# Heavy and light chain changes on an Fv against a HigA-family antidote protein

The target is an addiction module antidote protein of the HigA family, from Hyphomicrobiales.

Target sequence, numbered from its first residue: MRHKIPPTHPGEVLKEDFLGPMDMSANKLASHIGVPTNRITAIIRGERGVTAETALLFARAFGMSSDFWMGLQNSYDIETARDESEARISAVRKLPALNKKKAA

Starting Fv, with the heavy and light chains each numbered sequentially: VH: DVQLQESGPSLVKPSQTLSLTCSVTGDLRRTHLWSWIRKFPGNRLEYMGYVLNPDVAGYNPSLKSRISITRDTSKNQYYLDLNSVTTEDTATYYCANFAGSYWGQGTLVTVSA VL: DIVLTQSPATLSVTPGNSVSLSCRASQSINNLLHWYQQKSHESPRLLIKAASTLESGIPSRFSGSGSGTDFTLSINSVETEDFGMYFCQQIFSQPRTFGGGTKLEIK

Backbone model:
């Protein structure tokens, strides 16, 4: 049985697909976009998400849209919630079917 | 420590859809975005697009109406679909990670009647 | 799209000599340029990232320099396994683009 891979945090993508290939430090990025270095390092460590403001700053810095960065965060949040709450989520039925399947 | 391998047909007829699979093995902890690139006869390279997971993908505007890059989340497989091909889509197709450090061996696809 | 112009198109060299390959961008891309090698019947191989950083496992005879619009790949003391195609790629803006390539061949 294969080991389940955890959802990909935007910070992992920032580190491995942007900063690493650009030979850029977290400190250099933080200085460039005008934020404290610990905001960037917390994102890289998966301790902080990418907010809309951060997505806009990254869009200016990296030439990827803010939608790309918000998409990474959205994907992470959805996959994490799915992993944590699968049974509860699966139990929810589509509306109109609710009229046919009241309160189980 | 990461290997990629392209697979699919080597010959496709004009107007059909070209469909390729990239199979990925090895240590995937540090490789998250995946790309398709093609090389035309005459050594011209074109970046086609990238995918992370079903909700995050981006495409070269030159291919936007014809291209789809997707993933099978139950497997480590990534797919390229290119619709309405012409002989100008004849190329060697590569999958690679976004950072460019791992590449598949490439697969030649010829578009011919 | 950002256009990368590589020159020369073909470069003939005797093994043991050193060469320089040029890549020029149509606008400033800072240092956000990669260099790839592609030998016959092989896939591209990343040599240099971010204009000047040598990728792990690449021999030290390869080096890169430049920023802005003008970039150079240098190979000190060319070896027989170095013959093939060399491509630059910009990673500054979407879509990512490649140069037209330089063929390095034996003189």

The complexes were modelled and the binding outcomes were predicted from those models, so nothing below is a laboratory measurement.

## Light F92→V

Light F92 sits in CDR-L3. In the starting design, the first incumbent, it only grazed F62 and G63 of the target. This change replaced its aromatic ring with a small branched side chain.

The design scored level with the incumbent, which stayed in place. V92 made the same marginal contacts with F62 and G63. A side chain with so little contact probably had little to lose by shrinking.

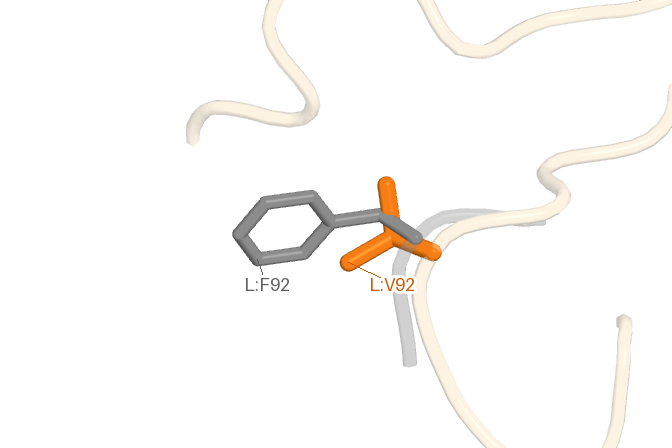
Close-up of light F92→V, with the old side chain in gray and the new one in orange; no target residue, which would be blue, is close enough to be drawn. In every panel, a dashed line is a polar contact in that particular model; the text counts only contacts that most of the models share.

## Light L32→A and light T53→L

Light L32, in CDR-L1, packed against the target's M22. Light T53, in CDR-L2, touched D23 and hydrogen-bonded to it. Both were changed together.

The modelled interface neither improved nor deteriorated overall, and the incumbent was kept. A32 had only a faint contact with M22, and L53 still touched D23 but without the hydrogen bond. Elsewhere, the light N31 side chain hydrogen-bonded to the backbone of M22, and light I91 packed against P21. These gains may have offset the losses, though the pair can't be separated.

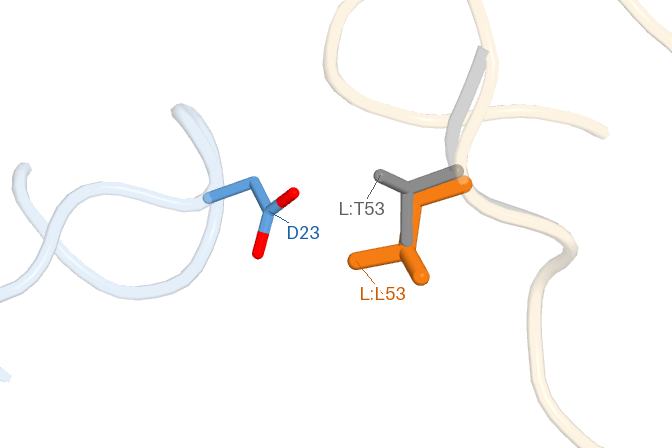
Close-up of light T53→L, with the target's D23 drawn.

## Heavy L52→Y

Heavy L52, in CDR-H2, packed against the target's L72. The change swapped an aliphatic side chain for a larger aromatic one with a hydroxyl.

This design scored above the incumbent and replaced it, so Y52 was carried forward. The listed contact was still just L72, so the contacts alone don't explain the gain. One inference is that the bigger ring offered more surface to that hydrophobic neighbor.

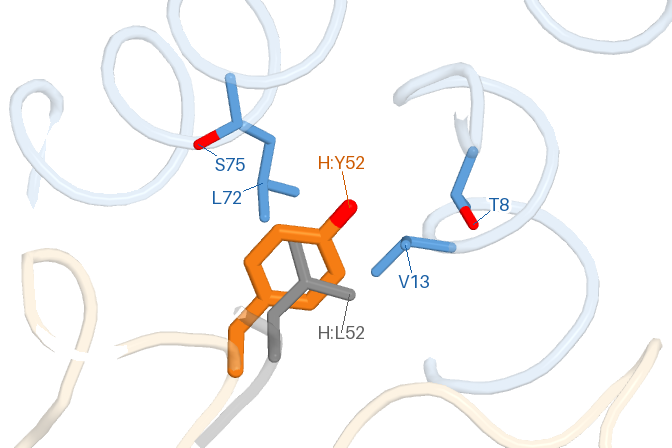
Close-up of heavy L52→Y, with the target's T8, V13, L72 and S75 drawn.

## Heavy Y50→R

Heavy Y50, also in CDR-H2, packed against M64 and F68 of the target. Arginine put a long, positively charged side chain in its place.

The modelled interface deteriorated sharply, and the incumbent stayed. R50 kept contact with M64 but lost F68, while heavy V56 picked up L72. The likely problem is a charge placed where the neighbors are hydrophobic.

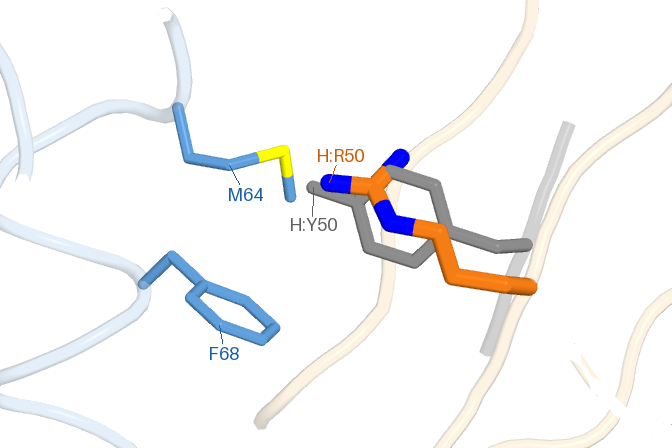
Close-up of heavy Y50→R, with the target's M64 and F68 drawn.

## Heavy L33→V

Heavy L33, in CDR-H1, packed against D17 and F68 of the target. Valine is also hydrophobic, but shorter.

There was no real movement in the score, and L33 remained in the incumbent. V33 lost F68 but still touched D17, now with a hydrogen bond from its own backbone. Heavy H32 also gained contact with D17 and a backbone hydrogen bond to it, while light H34 let go of P21. The new polar contacts may have made up for the lost hydrophobic one.

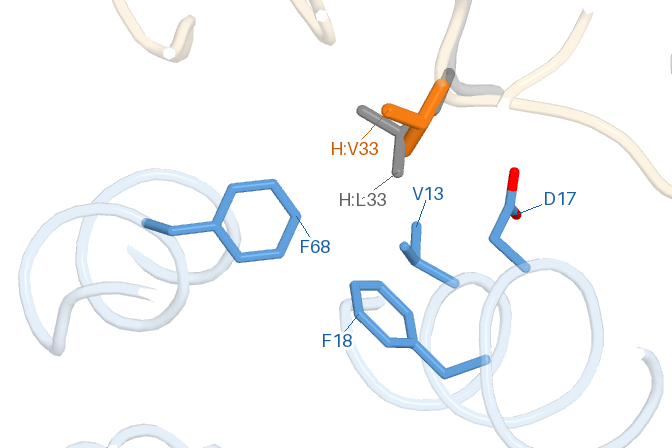
Close-up of heavy L33→V, with the target's V13, D17, F18 and F68 drawn.

## Heavy Y50→A

This design returned to heavy Y50, which packed against the target's M64 and F68, and cut the side chain back to a methyl group.

It scored below the incumbent, which was retained. A50 had no steady contact with the target. The backbones of heavy H32 and L33 gained hydrogen bonds to D17, and V56 reached L72, but light H34 lost P21. The simplest inference is that the missing hydrophobic contact at position 50 outweighed those gains.

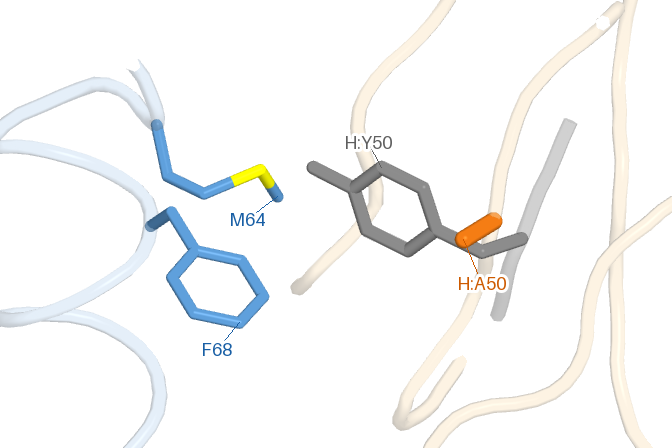
Close-up of heavy Y50→A, with the target's M64 and F68 drawn.

## Heavy Y50→W and heavy Y52→A

Two CDR-H2 positions changed at once here. Heavy Y50 packed against the target's M64 and F68, and heavy Y52 against L72. One became a larger aromatic, the other a methyl group.

The result was a design far below the incumbent, which did not change. W50 still touched M64 and F68, while A52 lost L72 and touched F68 instead. Light A50 gained D23, and light Q94 lost M64. Losing the ring at 52 may have contributed, but the design can't say how much of the damage belongs to either change.

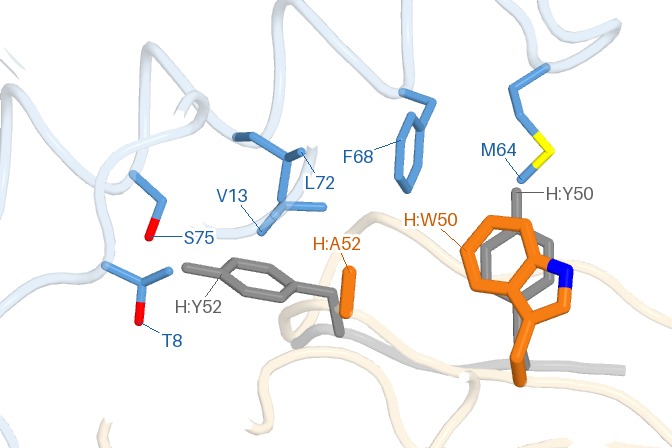
Close-up of heavy Y50→W and heavy Y52→A, with the target's T8, V13, M64, F68, L72 and S75 drawn.

## Heavy R30→A

Heavy R30, in CDR-H1, packed against the target's E16 and formed a salt bridge with it. Alanine removed the charge and most of the side chain.

Even so, the score held about even, and R30 stayed in the incumbent. A30 only brushed E16. In return, heavy T31 hydrogen-bonded to D17 through its side chain, and heavy H32 and L33 did so through their backbones. Light H34 lost P21. The added hydrogen bonds may have compensated for the missing salt bridge.

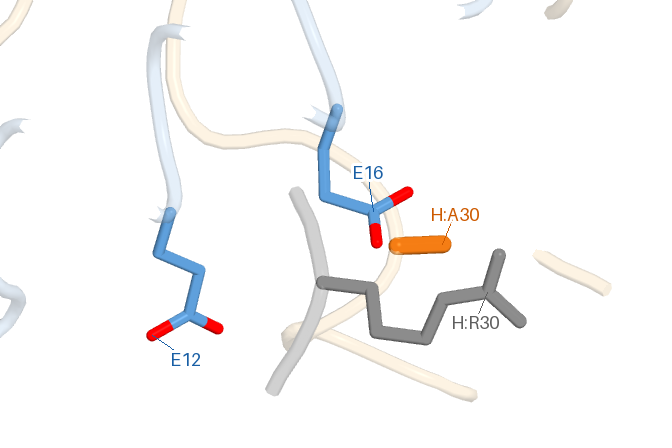
Close-up of heavy R30→A, with the target's E12 and E16 drawn.

## Heavy H32→L and heavy L33→I

Both changes fell in CDR-H1. Heavy H32 packed against T8 and E12 of the target and hydrogen-bonded to E12. Heavy L33 packed against D17 and F68.

The modelled interface deteriorated greatly, so neither change was kept. L32 touched T8, E12 and V13 but had no hydrogen bond to E12, and I33 held F68 but lost D17. Both changes gave up contact with an acidic residue, which may be part of the reason, though their shares remain unknown.

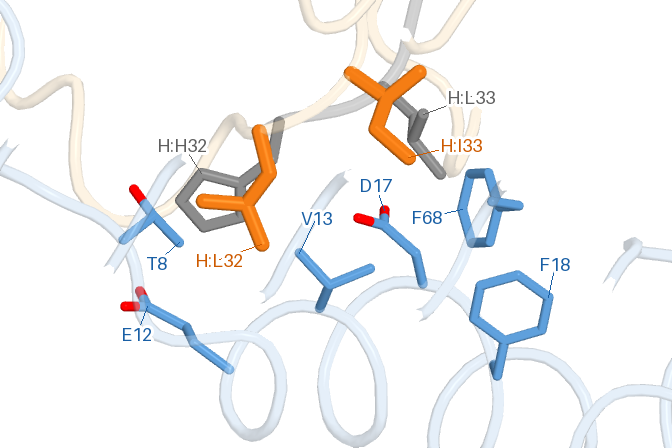
Close-up of heavy H32→L and heavy L33→I, with the target's T8, E12, V13, D17, F18 and F68 drawn.

## Heavy F98→E

Heavy F98, in CDR-H3, packed against the target's F18 and M64. Glutamate replaced its ring with a negative charge.

The design scored below the incumbent, which stayed as it was. E98 made no steady contact with the target. Heavy H32 gained contact with D17 and hydrogen bonds to it from both backbone and side chain, but light H34 lost P21. An acidic group is a poor substitute for an aromatic ring beside F18 and M64, and nearby D17 carries the same charge.

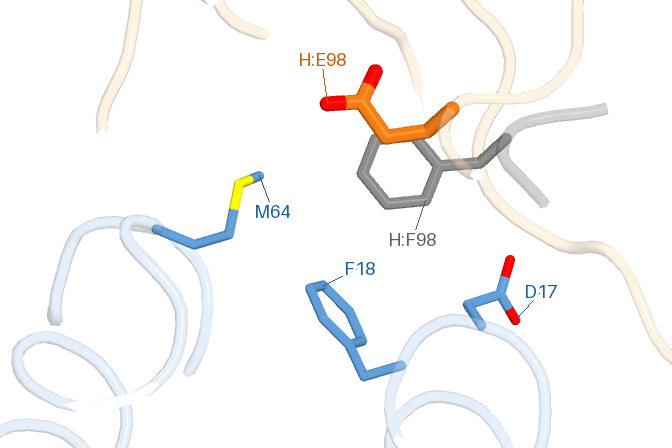
Close-up of heavy F98→E, with the target's D17, F18 and M64 drawn.

## Light N31→Q

Light N31, in CDR-L1, was barely in contact with the target's M22. Glutamine kept the amide and lengthened the side chain.

Nothing much happened to the score, and N31 was retained. Q31 had no steady contact with the target. As the original contact was so slight, its loss probably mattered little.

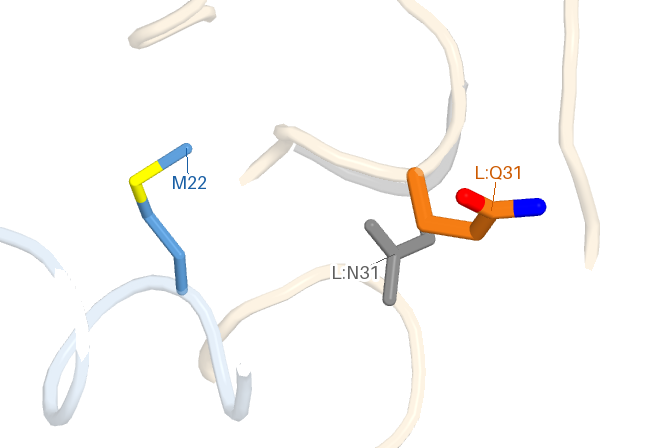
Close-up of light N31→Q, with the target's M22 drawn.

## Heavy F98→Y and light L32→V

Heavy F98 packed against the target's F18 and M64, and light L32 against M22. The first change added a hydroxyl to the ring, and the second trimmed a hydrophobic side chain.

Together they scored below the incumbent, which was kept. Y98 touched D17 and F18 but lost M64. V32 still packed against M22, and light A50 gained D23. The lost M64 contact is one possible reason, but the design doesn't isolate either change.

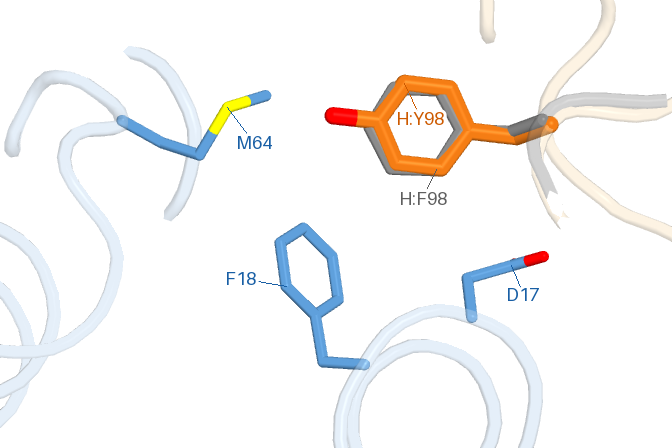
Close-up of heavy F98→Y, with the target's D17, F18 and M64 drawn.

## Heavy H32→F and light F92→V

Heavy H32 packed against the target's T8 and E12, with a hydrogen bond to E12. Light F92 only grazed F62. This design put phenylalanine at the first position and valine at the second.

The modelled interface improved, and both changes were carried into a new incumbent. F32 touched T8, E12, V13, E16 and D17, and its backbone hydrogen-bonded to D17, as did that of heavy L33. V92 remained marginal, near F62 and G63. The broader contact of F32 is the likelier source of the gain, since V92 alone had made no difference in the starting design, but F32 was never tested by itself.

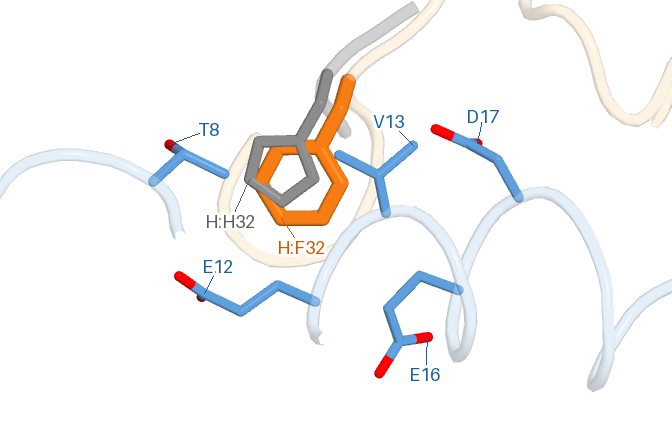
Close-up of heavy H32→F, with the target's T8, E12, V13, E16 and D17 drawn.

## Light A50→V

Light A50, in CDR-L2, packed against the target's M22. Valine made this small hydrophobic side chain somewhat bulkier.

The new design and the incumbent came out about equal, so A50 stayed. V50 packed against M22 just as alanine had, and the extra bulk brought no new listed contact.

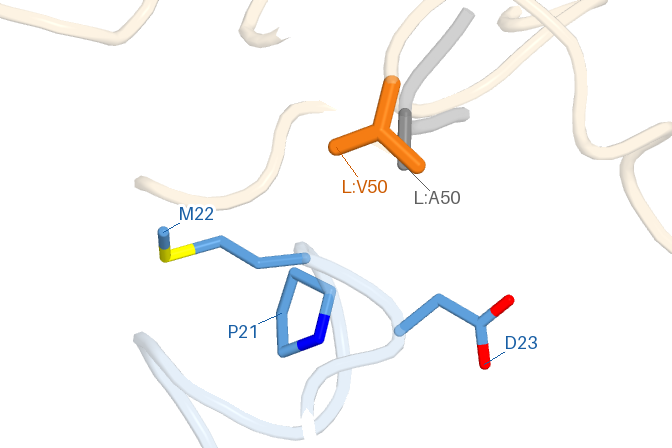
Close-up of light A50→V, with the target's P21, M22 and D23 drawn.

## Heavy F98→W and light R96→S

Heavy F98 packed against the target's F18 and M64. Light R96, in CDR-L3, lightly touched F18 and M22. The changes enlarged one side chain and shortened the other.

This design scored below the incumbent, which held its place. W98 touched D17, F18 and M64, while S96 had no steady contact. Heavy Y52 gained V13, light T53 packed against D23, and the backbones of light V92 and the target's G63 hydrogen-bonded. Heavy L33 lost V13. With more contacts gained than lost, the list doesn't explain the drop.

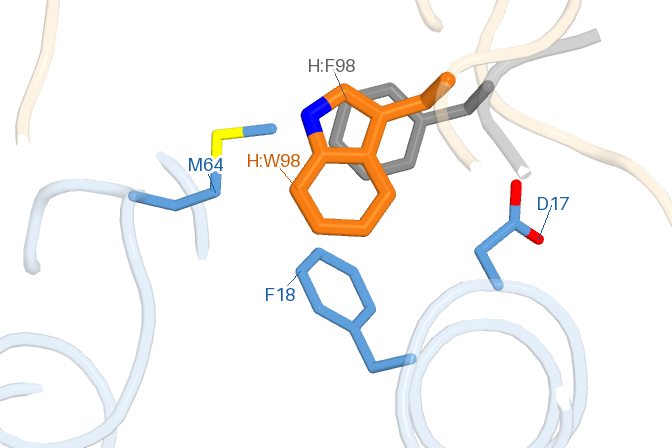
Close-up of heavy F98→W, with the target's D17, F18 and M64 drawn.

## Heavy Y52→H and heavy V56→Y

Both positions are in CDR-H2. Heavy Y52 packed against the target's L72, and heavy V56 against F68 and G71.

The score fell far below the incumbent's, and both changes were dropped. H52 still touched L72, and Y56 touched D67 as well as F68 and G71. No listed contact was lost, so the contacts give no clear reason. Histidine's smaller, more polar ring may suit L72 less well, but Y56 could equally be to blame.

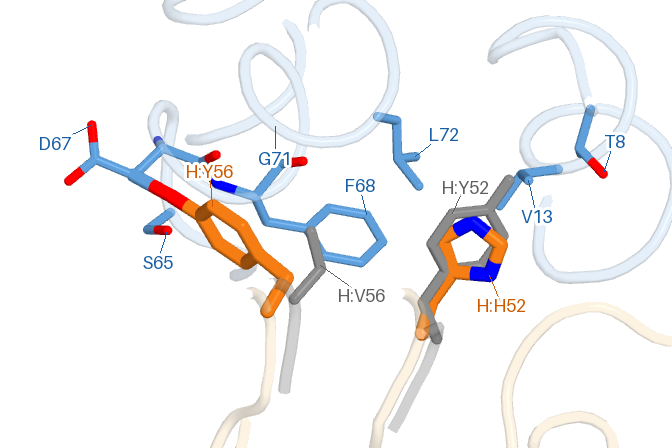
Close-up of heavy Y52→H and heavy V56→Y, with the target's T8, V13, S65, D67, F68, G71 and L72 drawn.

## Heavy F32→Y and heavy N53→R

Heavy F32 packed against T8, E12, V13, E16 and D17 of the target, with a backbone hydrogen bond to D17. Heavy N53, in CDR-H2, hydrogen-bonded to S75.

The modelled interface deteriorated, and the incumbent survived. Y32 kept every contact and added a hydrogen bond to E12. R53 packed against S75 and formed a salt bridge with E79, but heavy R30 lost its salt bridge with E16. New polar contacts clearly didn't guarantee a better score, and the cause remains open.

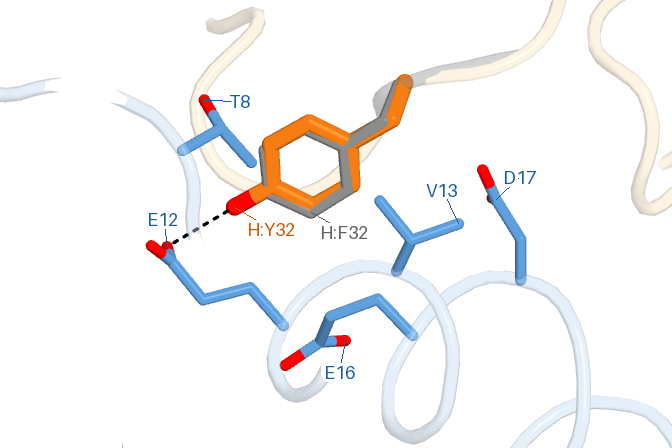
Close-up of heavy F32→Y, with the target's T8, E12, V13, E16 and D17 drawn.

## Heavy V56→I

Heavy V56 packed against the target's F68 and G71. Isoleucine added one carbon while staying hydrophobic.

The score was essentially unchanged, and V56 was kept. I56 touched L72 in addition to F68 and G71, and light T53 packed against D23. The similar chemistry of the two side chains fits the flat result.

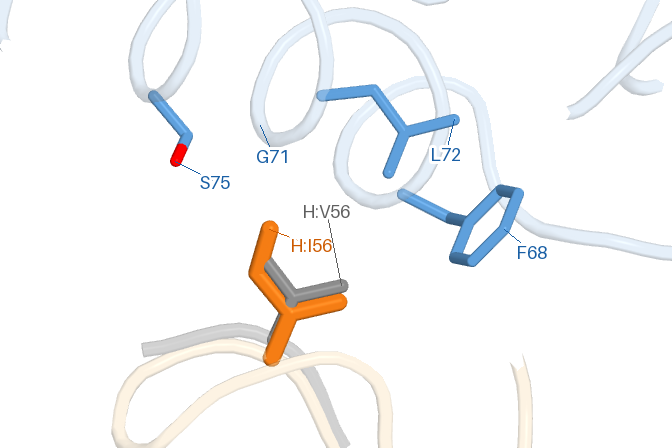
Close-up of heavy V56→I, with the target's F68, G71, L72 and S75 drawn.

## The final design

The overall best was the starting Fv with heavy L52→Y, heavy H32→F and light F92→V. It was predicted to bind far better than the start.

Final Fv, heavy and light chains: VH: DVQLQESGPSLVKPSQTLSLTCSVTGDLRRTFLWSWIRKFPGNRLEYMGYVYNPDVAGYNPSLKSRISITRDTSKNQYYLDLNSVTTEDTATYYCANFAGSYWGQGTLVTVSA VL: DIVLTQSPATLSVTPGNSVSLSCRASQSINNLLHWYQQKSHESPRLLIKAASTLESGIPSRFSGSGSGTDFTLSINSVETEDFGMYFCQQIVSQPRTFGGGTKLEIK

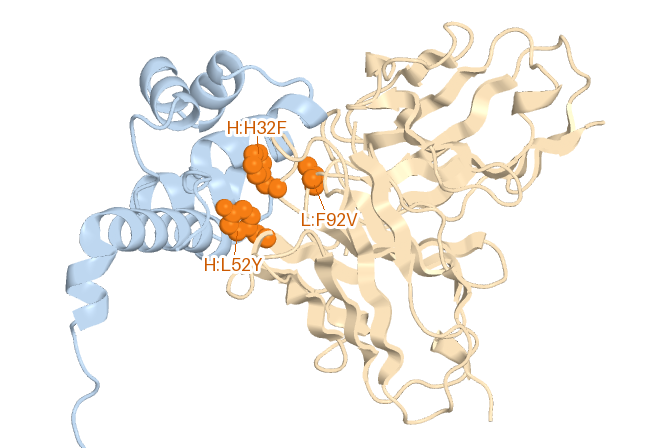
The whole final complex, with the target in pale blue, the binder in pale orange and the side chains that differ from the start as orange spheres.

## What this target wants from a binder

The predictions favor a heavy chain that sets aromatic side chains against the target's hydrophobic patches. Heavy Y50, facing M64 and F68, is the clearest case: arginine and alanine each failed alone, and tryptophan failed alongside Y52→A. Charge and truncation are best avoided there.

At heavy 52, tyrosine beat leucine beside L72. Alanine and histidine appeared only in losing pairs, so the case against them is weaker. Heavy 98 favors phenylalanine near F18 and M64. Glutamate was worse by itself, while tyrosine and tryptophan fell short only in company.

Heavy 32 seems to want phenylalanine, which spans T8 to D17, though its support comes from a paired change. Heavy 33 tolerated valine, and heavy 56 tolerated isoleucine, so modest hydrophobic side chains suffice at both.

The salt bridge from heavy R30 to E16 looked dispensable when tested. Among light chain positions, 31, 50 and 92 accepted conservative or smaller replacements with little effect, making them less promising places to seek large gains.